The starting design is a helical minibinder of 70 residues that rests its third and fourth helices and its C-terminal end against a HIT family protein from Candidatus Saccharibacteria. All structures and outcomes described here are computed predictions, plausible but untested by experiment.

Target sequence: MDNTKQLCSFCKENNLLRVNVLYEDDLWYITDMEQGSINNAALAITKRHISTPFELNKGEWVALQEIINKMKSFVDDKEIPDGYNIGWNVNKTGGQNVAHAHLHLLARYKDEPLAGKGIRHIFKQPENKR

Starting design: SDPELAKKMARIKKLFPEHYPEALRIYERLGENYVKHFFKIAKGIPPNDIEELEKLLLQFLDIAEGAMNQ

Modelled complex:
Amino acid sequence: MDNTKQLCSFCKENNLLRVNVLYEDDLWYITDMEQGSINNAALAITKRHISTPFELNKGEWVALQEIINKMKSFVDDKEIPDGYNIGWNVNKTGGQNVAHAHLHLLARYKDEPLAGKGIRHIFKQPENKR
Amino acid sequence: SDPELAKKMARIKKLFPEHYPEALRIYERLGENYVKHFFKIAKGIPPNDIEELEKLLLQFLDIAEGAMNQ
């Protein structure tokens, strides 16, 4: 994986992502990155090059309250969801594929074949037992 | 399309034909920014250091793959 700021997809100064930047301040930026079969989603990405939410400082945590409100507004403005998922994937084992802290907000709709399946769905799969 | 970008893709194809299919896939899915960034960083590598240039290309392909899977 990348080991420098120059090789990081999510460091905004590298300008690597093919996304719309919906909001930006000194601590966070928000994009409209699609997420597989979910085409209405927002991604909140730290300006600092840190890997996980465990590395967020107090200022970044405090700011996140309004960042989440903004993410919801961007998603709602596109198409009002029936529900949402908000969450982090931490480290490769948790499903994180870019080592730069980012928070997902995913719009969910009643007509999804998997409507009602949330972030615990993996834990309900017996084949995932260690 | 950007004529400088076409030259850059052709240079990847010439120097690293075994990696070119993946580089082309990244360009097609993620756009020109990853290719442009690779060559921006590559300016700091001596032109005859093909081994270091290949190492950089492989790192670049890896970070692009990670981004495609987020």
């Amino acid at each position: 994986m990348d080991n420098t700021k120059q090789l990081c997809s999510f460091c905004k100064e590298n300008n690597l992502l093919r996304v719309n930047v919906l909001y930006e301040d000194d601590l966070w930026y928000i994009t409209d990155m699609e997420q597989g079969s979910i085409n209405n989603a927002a991604l909140a990405i730290t300006k600092r090059h840190i890997s996980t939410p465990f590395e967020l400082n107090k200022g970044e945590w405090v700011a996140l309250q309004e960042i989440i409100n903004k993410m919801k507004s961007f998603v709602d403005d596109k198409e009002i969801p029936d529900g949402y998922n908000i969450g982090w994937n931490v480290n490769k084992t948790g499903g994180q594929n870019v080592a730069h802290a980012h928070l997902h907000l995913l719009a969910r709709y009643k007509d999804e074949p998997l409507a009602g399946k949330g972030i615990r769905h993996i834990f309900k799969q017996p084949e995932n037992k260690r | 399309s950007d004529p400088e970008l076409a030259k850059k893709m052709a240079r990847i194809k010439k120097l690293f034909p075994e990696h070119y299919p993946e580089a082309l896939r990244i360009y097609e899915r993620l756009g020109e920014n990853y290719v442009k960034h690779f060559f921006k960083i590559a300016k700091g590598i001596p032109p005859n250091d093909i081994e270091e240039l290949e190492k950089l290309l492989l790192q670049f392909l890896d970070i692009a793959e990670g981004a495609m899977n987020q």

On helix 3, the binder's Asn33, Tyr34 and His37 gather around target Leu16, Tyr34 hydrogen-bonds to target Ser9, and Ile41 leans on target Gln6. On helix 4, Gln59 and Ile63 cover target Leu7. The binder's Asn69 meets target Asn97, while its terminal Gln70 lies against the target's Phe10 and Val98 and hydrogen-bonds to target His102.

## Candidate 1: two valines

Relative to the starting design, I41V with I50V is predicted to make a better binder. Val41 keeps the contact with target Gln6 and adds target Leu7, whereas position 50 makes no lasting target contact before or after. The smaller side chain may let helix 3 settle closer, although neither edit is tested alone. Both are carried forward.

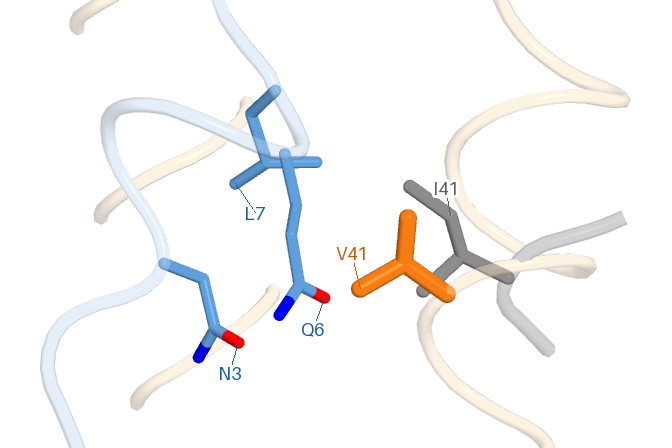
I41V, with the old side chain in gray, the new one in orange, and target Asn3, Gln6 and Leu7 in blue. Each close-up shows one of several predicted models, with close polar atoms joined by dashes; the text follows the consensus of the predictions, so the two can differ.

## Candidate 2: two arginines and a glutamine

The variant with L30R, Q59R and N69Q is expected to bind far more weakly than the best design so far. Beforehand, Leu30 and Asn69 hydrogen-bond through their backbones to target Arg18 and Asn97 respectively, and Gln59 bonds to target Met1 and Asn3. The variant cannot be placed reliably, so repulsion between Arg30 and target Arg18 is only a conjecture.

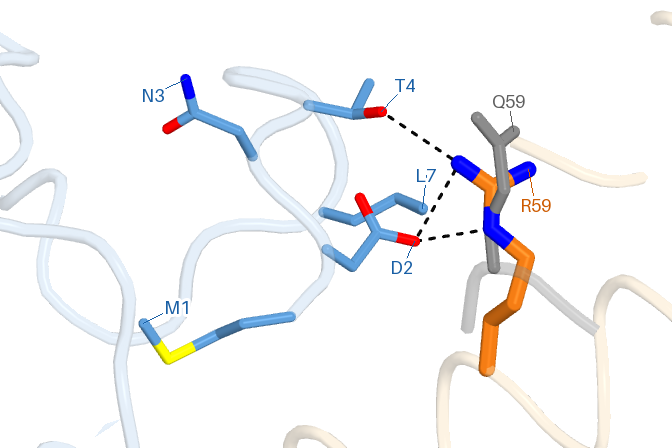
Q59R beside target Met1, Asp2, Asn3, Thr4 and Leu7.

## Candidate 3: positions 34, 52 and 70

Together, Y34W, E52L and Q70P are predicted to reduce affinity sharply. Trp34 loses the tyrosine's hydrogen bond to target Ser9 and only grazes target Leu16, while Leu52 has no stable partner on the target. Pro70 still meets target Phe10, Met33 and His102, so suspicion falls mainly on the tryptophan, which is bulkier than tyrosine and lacks its hydroxyl.

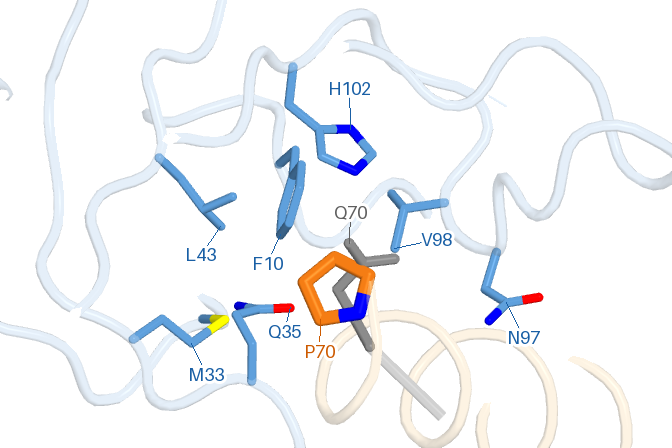
Q70P among target Phe10, Met33, Gln35, Leu43, Asn97, Val98 and His102.

## Candidate 4: positions 30, 33 and 56

Carrying L30R, N33L and L56F, the binder is expected to bind much worse than the best design so far. Leu56 had rested on target Asn3, and Asn33 had brushed target Asn15 and Leu16. No dependable arrangement emerges to show what replaces those contacts. L30R now appears in two large losses, but never on its own.

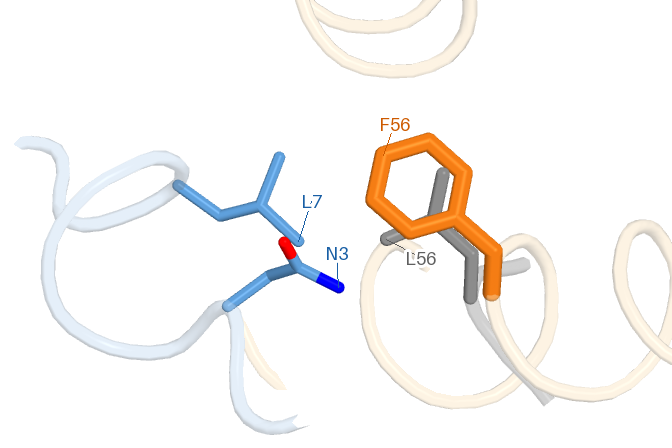
L56F beside target Asn3 and Leu7.

## Candidate 5: lysine at 59

Q59K renders the binder less potent in predicted binding. Lys59 forms a salt bridge with target Asp2 and lies against target Asn3 and Leu7, but gives up the glutamine's hydrogen bonds to the target's Met1 backbone and Asn3. Ile63 also leaves target Thr4. The new charge pair apparently does not repay these losses.

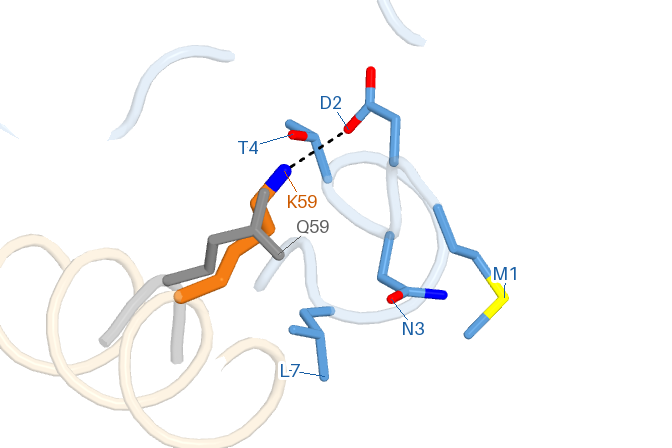
Q59K with target Met1, Asp2, Asn3, Thr4 and Leu7.

## Candidate 6: positions 34, 41 and 67

Relative to the best design so far, Y34D, V41L and A67L make a far poorer binder in the model, with no trustworthy placement on the target. Aspartate removes the ring that covered target Leu16. The leucines add bulk where Val41 met target Gln6 and Leu7 and where Ala67 skimmed target Ser9, Asn97 and Val98. Any of these changes could be responsible.

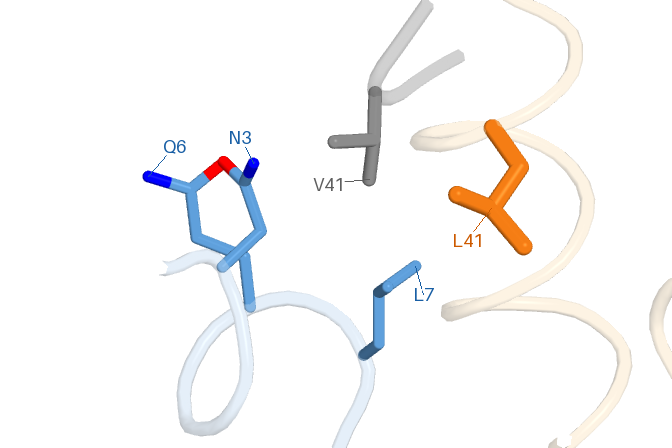
V41L, overlaid on the earlier design's pose, with target Asn3, Gln6 and Leu7.

## Candidate 7: positions 33, 67 and 69

The variant with N33V, A67G and N69P is predicted to show much weaker binding than the best design so far. Its position on the target is too uncertain to reveal new contacts. Glycine and proline both tend to destabilize helices, so they may unravel the end of helix 4, where the backbone of Asn69 had bonded to target Asn97.

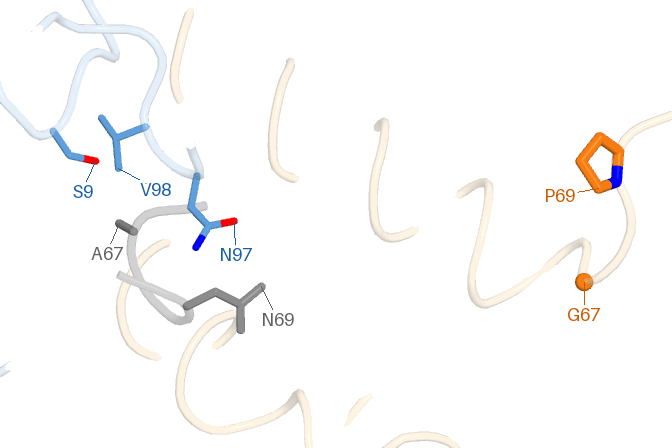
N69P and A67G, overlaid on the earlier design's pose, with target Ser9, Asn97 and Val98.

## Candidate 8: glutamine at 37

H37Q is predicted to preserve affinity. Like histidine, Gln37 hydrogen-bonds to the backbone of target Gln6 and touches target Leu16, though it loses target Asn14. A neutral donor of similar reach seems able to stand in for the ring. With no clear gain, His37 stays.

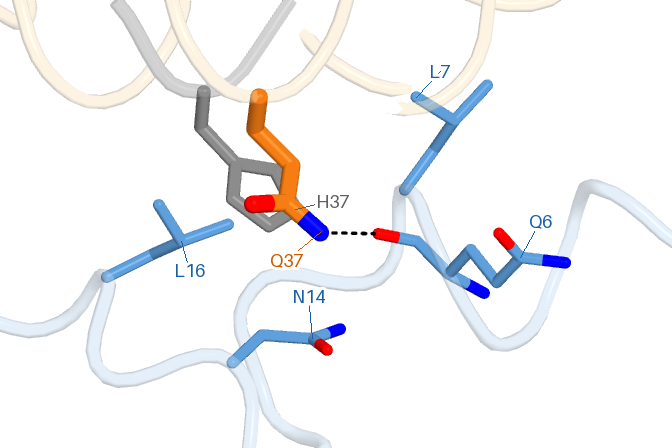
H37Q among target Gln6, Leu7, Asn14 and Leu16.

## Candidate 9: positions 41, 52 and 60

Carrying V41I, E52M and F60N, the binder is computed to bind worse than the best design so far. The contacts explain little: Ile41 touches the same target residues as valine, Met52 makes fuller contact with target Met1, and Asn60 still meets target Leu7. A small amide may simply be a poorer partner for that leucine than phenylalanine is.

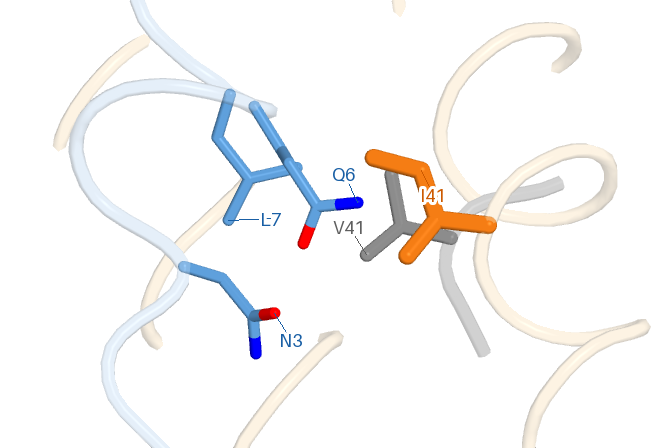
V41I beside target Asn3, Gln6 and Leu7.

## Candidate 10: histidine at 33

N33H renders the binder more potent in modelled binding. Where asparagine only brushed target Asn15 and Leu16, His33 hydrogen-bonds to the backbone of target Leu16 and lies against both that residue and target Arg18. The imidazole probably helps by offering a polar nitrogen and a flat packing surface in one side chain. The edit is carried forward.

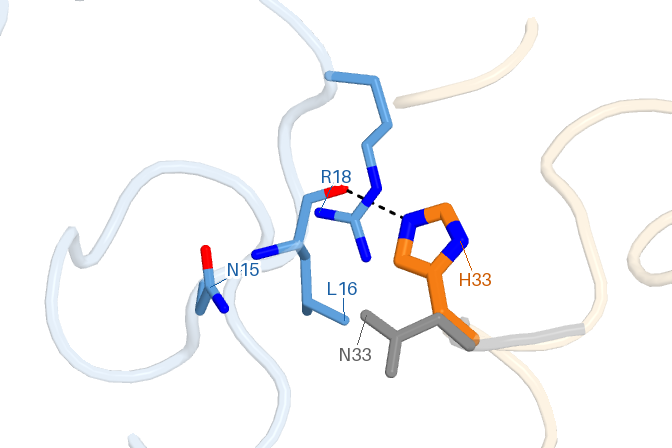
N33H with target Asn15, Leu16 and Arg18.

## Candidate 11: positions 34, 52 and 56

Relative to the best design so far, Y34F, E52R and L56Q are predicted to make a far poorer binder. Phe34 still touches target Ser9 and Leu16 but cannot hydrogen-bond to the serine. Arg52 makes no lasting target contact, and Gln56 adds a hydrogen bond to target Asn3. The missing hydroxyl is a plausible cause, though the other edits may contribute.

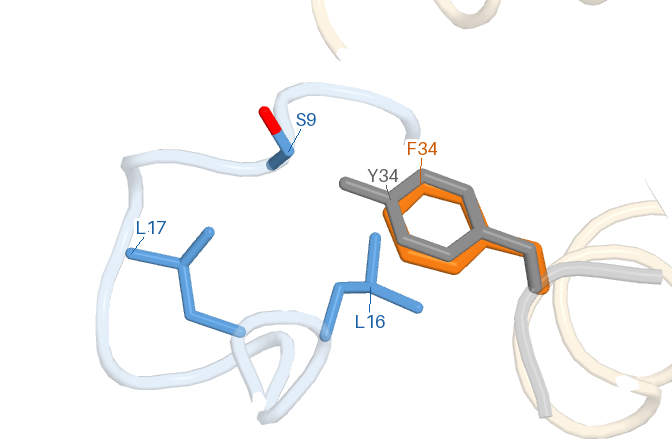
Y34F beside target Ser9, Leu16 and Leu17.

## Candidate 12: positions 36 and 59

The variant with K36E and Q59M is expected to bind on par with the best design so far. Position 36 does not engage the target in either form. Met59 trades a hydrogen bond to target Asn3 for packing along target Asn3, Thr4 and Leu7, while Ile63 loses target Thr4. The exchange appears roughly even, and the pair is set aside.

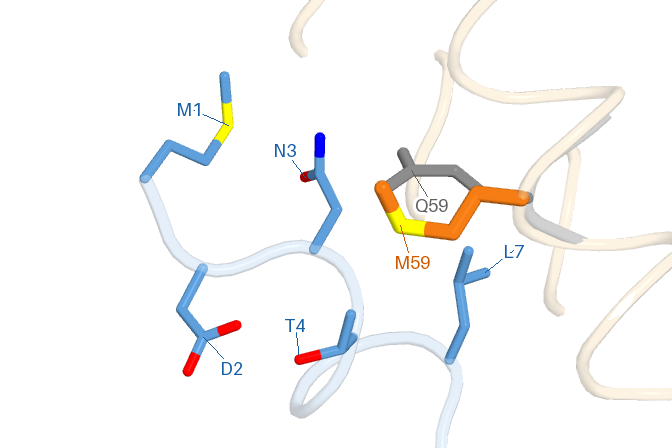
Q59M alongside target Met1, Asp2, Asn3, Thr4 and Leu7.

## Candidate 13: along helix 3

H33A, H37R and V41L together are predicted to reduce affinity greatly. Ala33 loses the histidine's hydrogen bond to target Leu16 and its contact with target Arg18. Arg37 keeps the bond to target Gln6 and adds bonds to target Asn14, and Leu41 reaches target Asn3. Removing His33 probably accounts for part of the loss, which these added contacts do not offset.

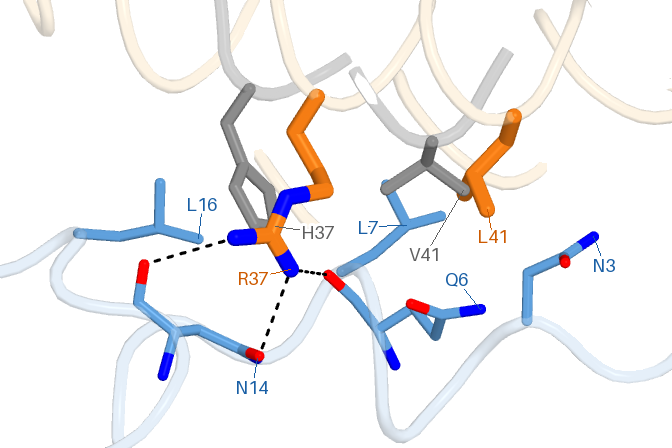
H37R and V41L with target Asn3, Gln6, Leu7, Asn14 and Leu16.

## Candidate 14: positions 23, 54 and 59

Carrying A23I, E54K and Q59M, the binder is expected to bind better than the best design so far. Met59 again replaces a hydrogen bond with packing against target Asn3, Thr4 and Leu7, and His37 gains target Leu7. Neither Ile23 nor Lys54 holds the target. Since Q59M brought no gain alongside K36E, these two may act through the binder's own fold, but the contacts leave this open. All three edits are kept.

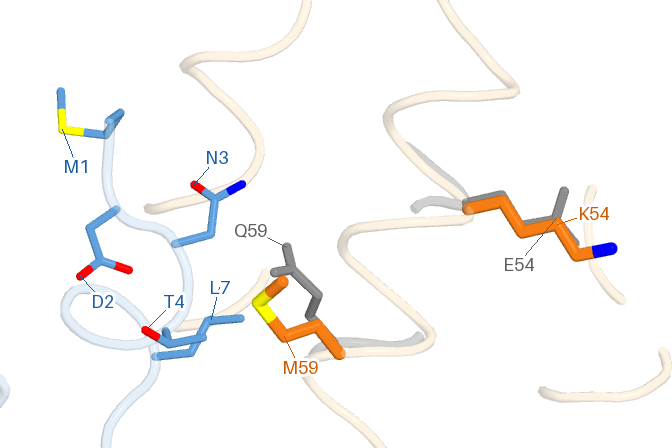
Q59M and E54K with target Met1, Asp2, Asn3, Thr4 and Leu7.

## Candidate 15: lysine at 38

F38K renders the binder far less potent in predicted binding, and no reliable complex emerges. Phe38 makes only glancing contact with target Leu7, too little to explain so large an effect. Its ring may instead support the binder's hydrophobic core, where a charge would be costly.

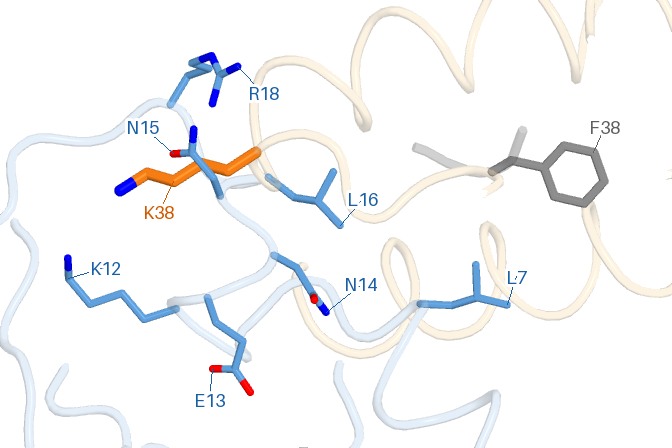
F38K, overlaid on the earlier design's pose, with target Leu7, Lys12, Glu13, Asn14, Asn15, Leu16 and Arg18.

## Candidate 16: aspartate at 67

Relative to the best design so far, A67D makes an equivalent binder in the model. Alanine only skimmed the target, whereas Asp67 hydrogen-bonds to target Ser9. Tyr34, however, loses its own bond to that serine and merely rests against it. One partner seems to replace the other, and the edit is not kept.

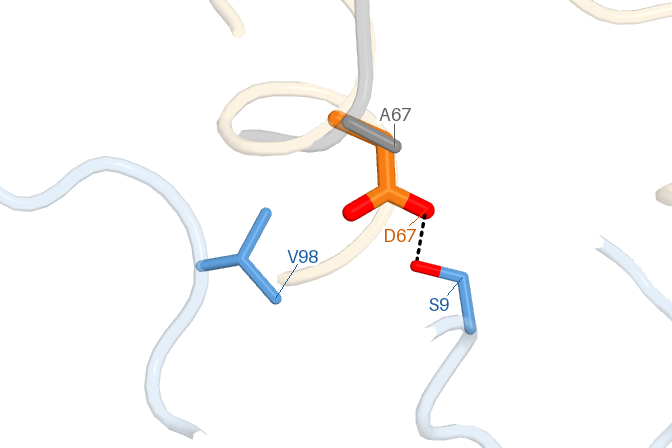
A67D beside target Ser9 and Val98.

## What the target asks of a binder

The best design overall is candidate 14, which carries A23I, N33H, I41V, I50V, E54K and Q59M. It is predicted to bind far better than the starting design, and its interface is modelled with confidence.

Final design: SDPELAKKMARIKKLFPEHYPEILRIYERLGEHYVKHFFKVAKGIPPNDVEELKKLLLMFLDIAEGAMNQ

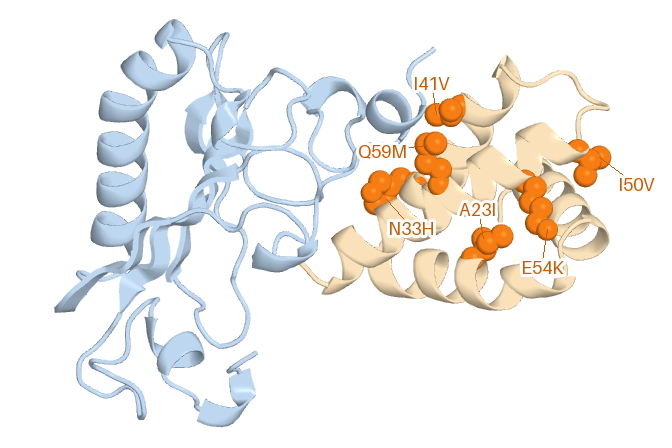
The whole final complex, with the target in pale blue, the binder in pale orange and the side chains that differ from the start as orange spheres.

The predictions favor a binder that covers the target's Leu7 and Leu16. Around target Leu16, they favor side chains that both pack and hydrogen-bond: histidine at 33, which gives the one gain traced to a single edit, tyrosine at 34 to reach target Ser9, and histidine or glutamine at 37 to reach the backbone of target Gln6. Around target Leu7, the favored surface is nonpolar, built from Val41, Leu56, Met59, Phe60 and Ile63, although glutamine also appears acceptable at 59. Further along the binder, Asp62 forms a salt bridge with target Lys92, the Asn69 backbone bonds to target Asn97, and Gln70 bonds to target His102, though no candidate isolates their value.

The predictions argue against lysine at 38 or 59. More tentatively, because these edits come in combinations, they also argue against replacing Tyr34 or Phe60, enlarging Val41, placing arginine at 30, and putting glycine or proline near the end of helix 4.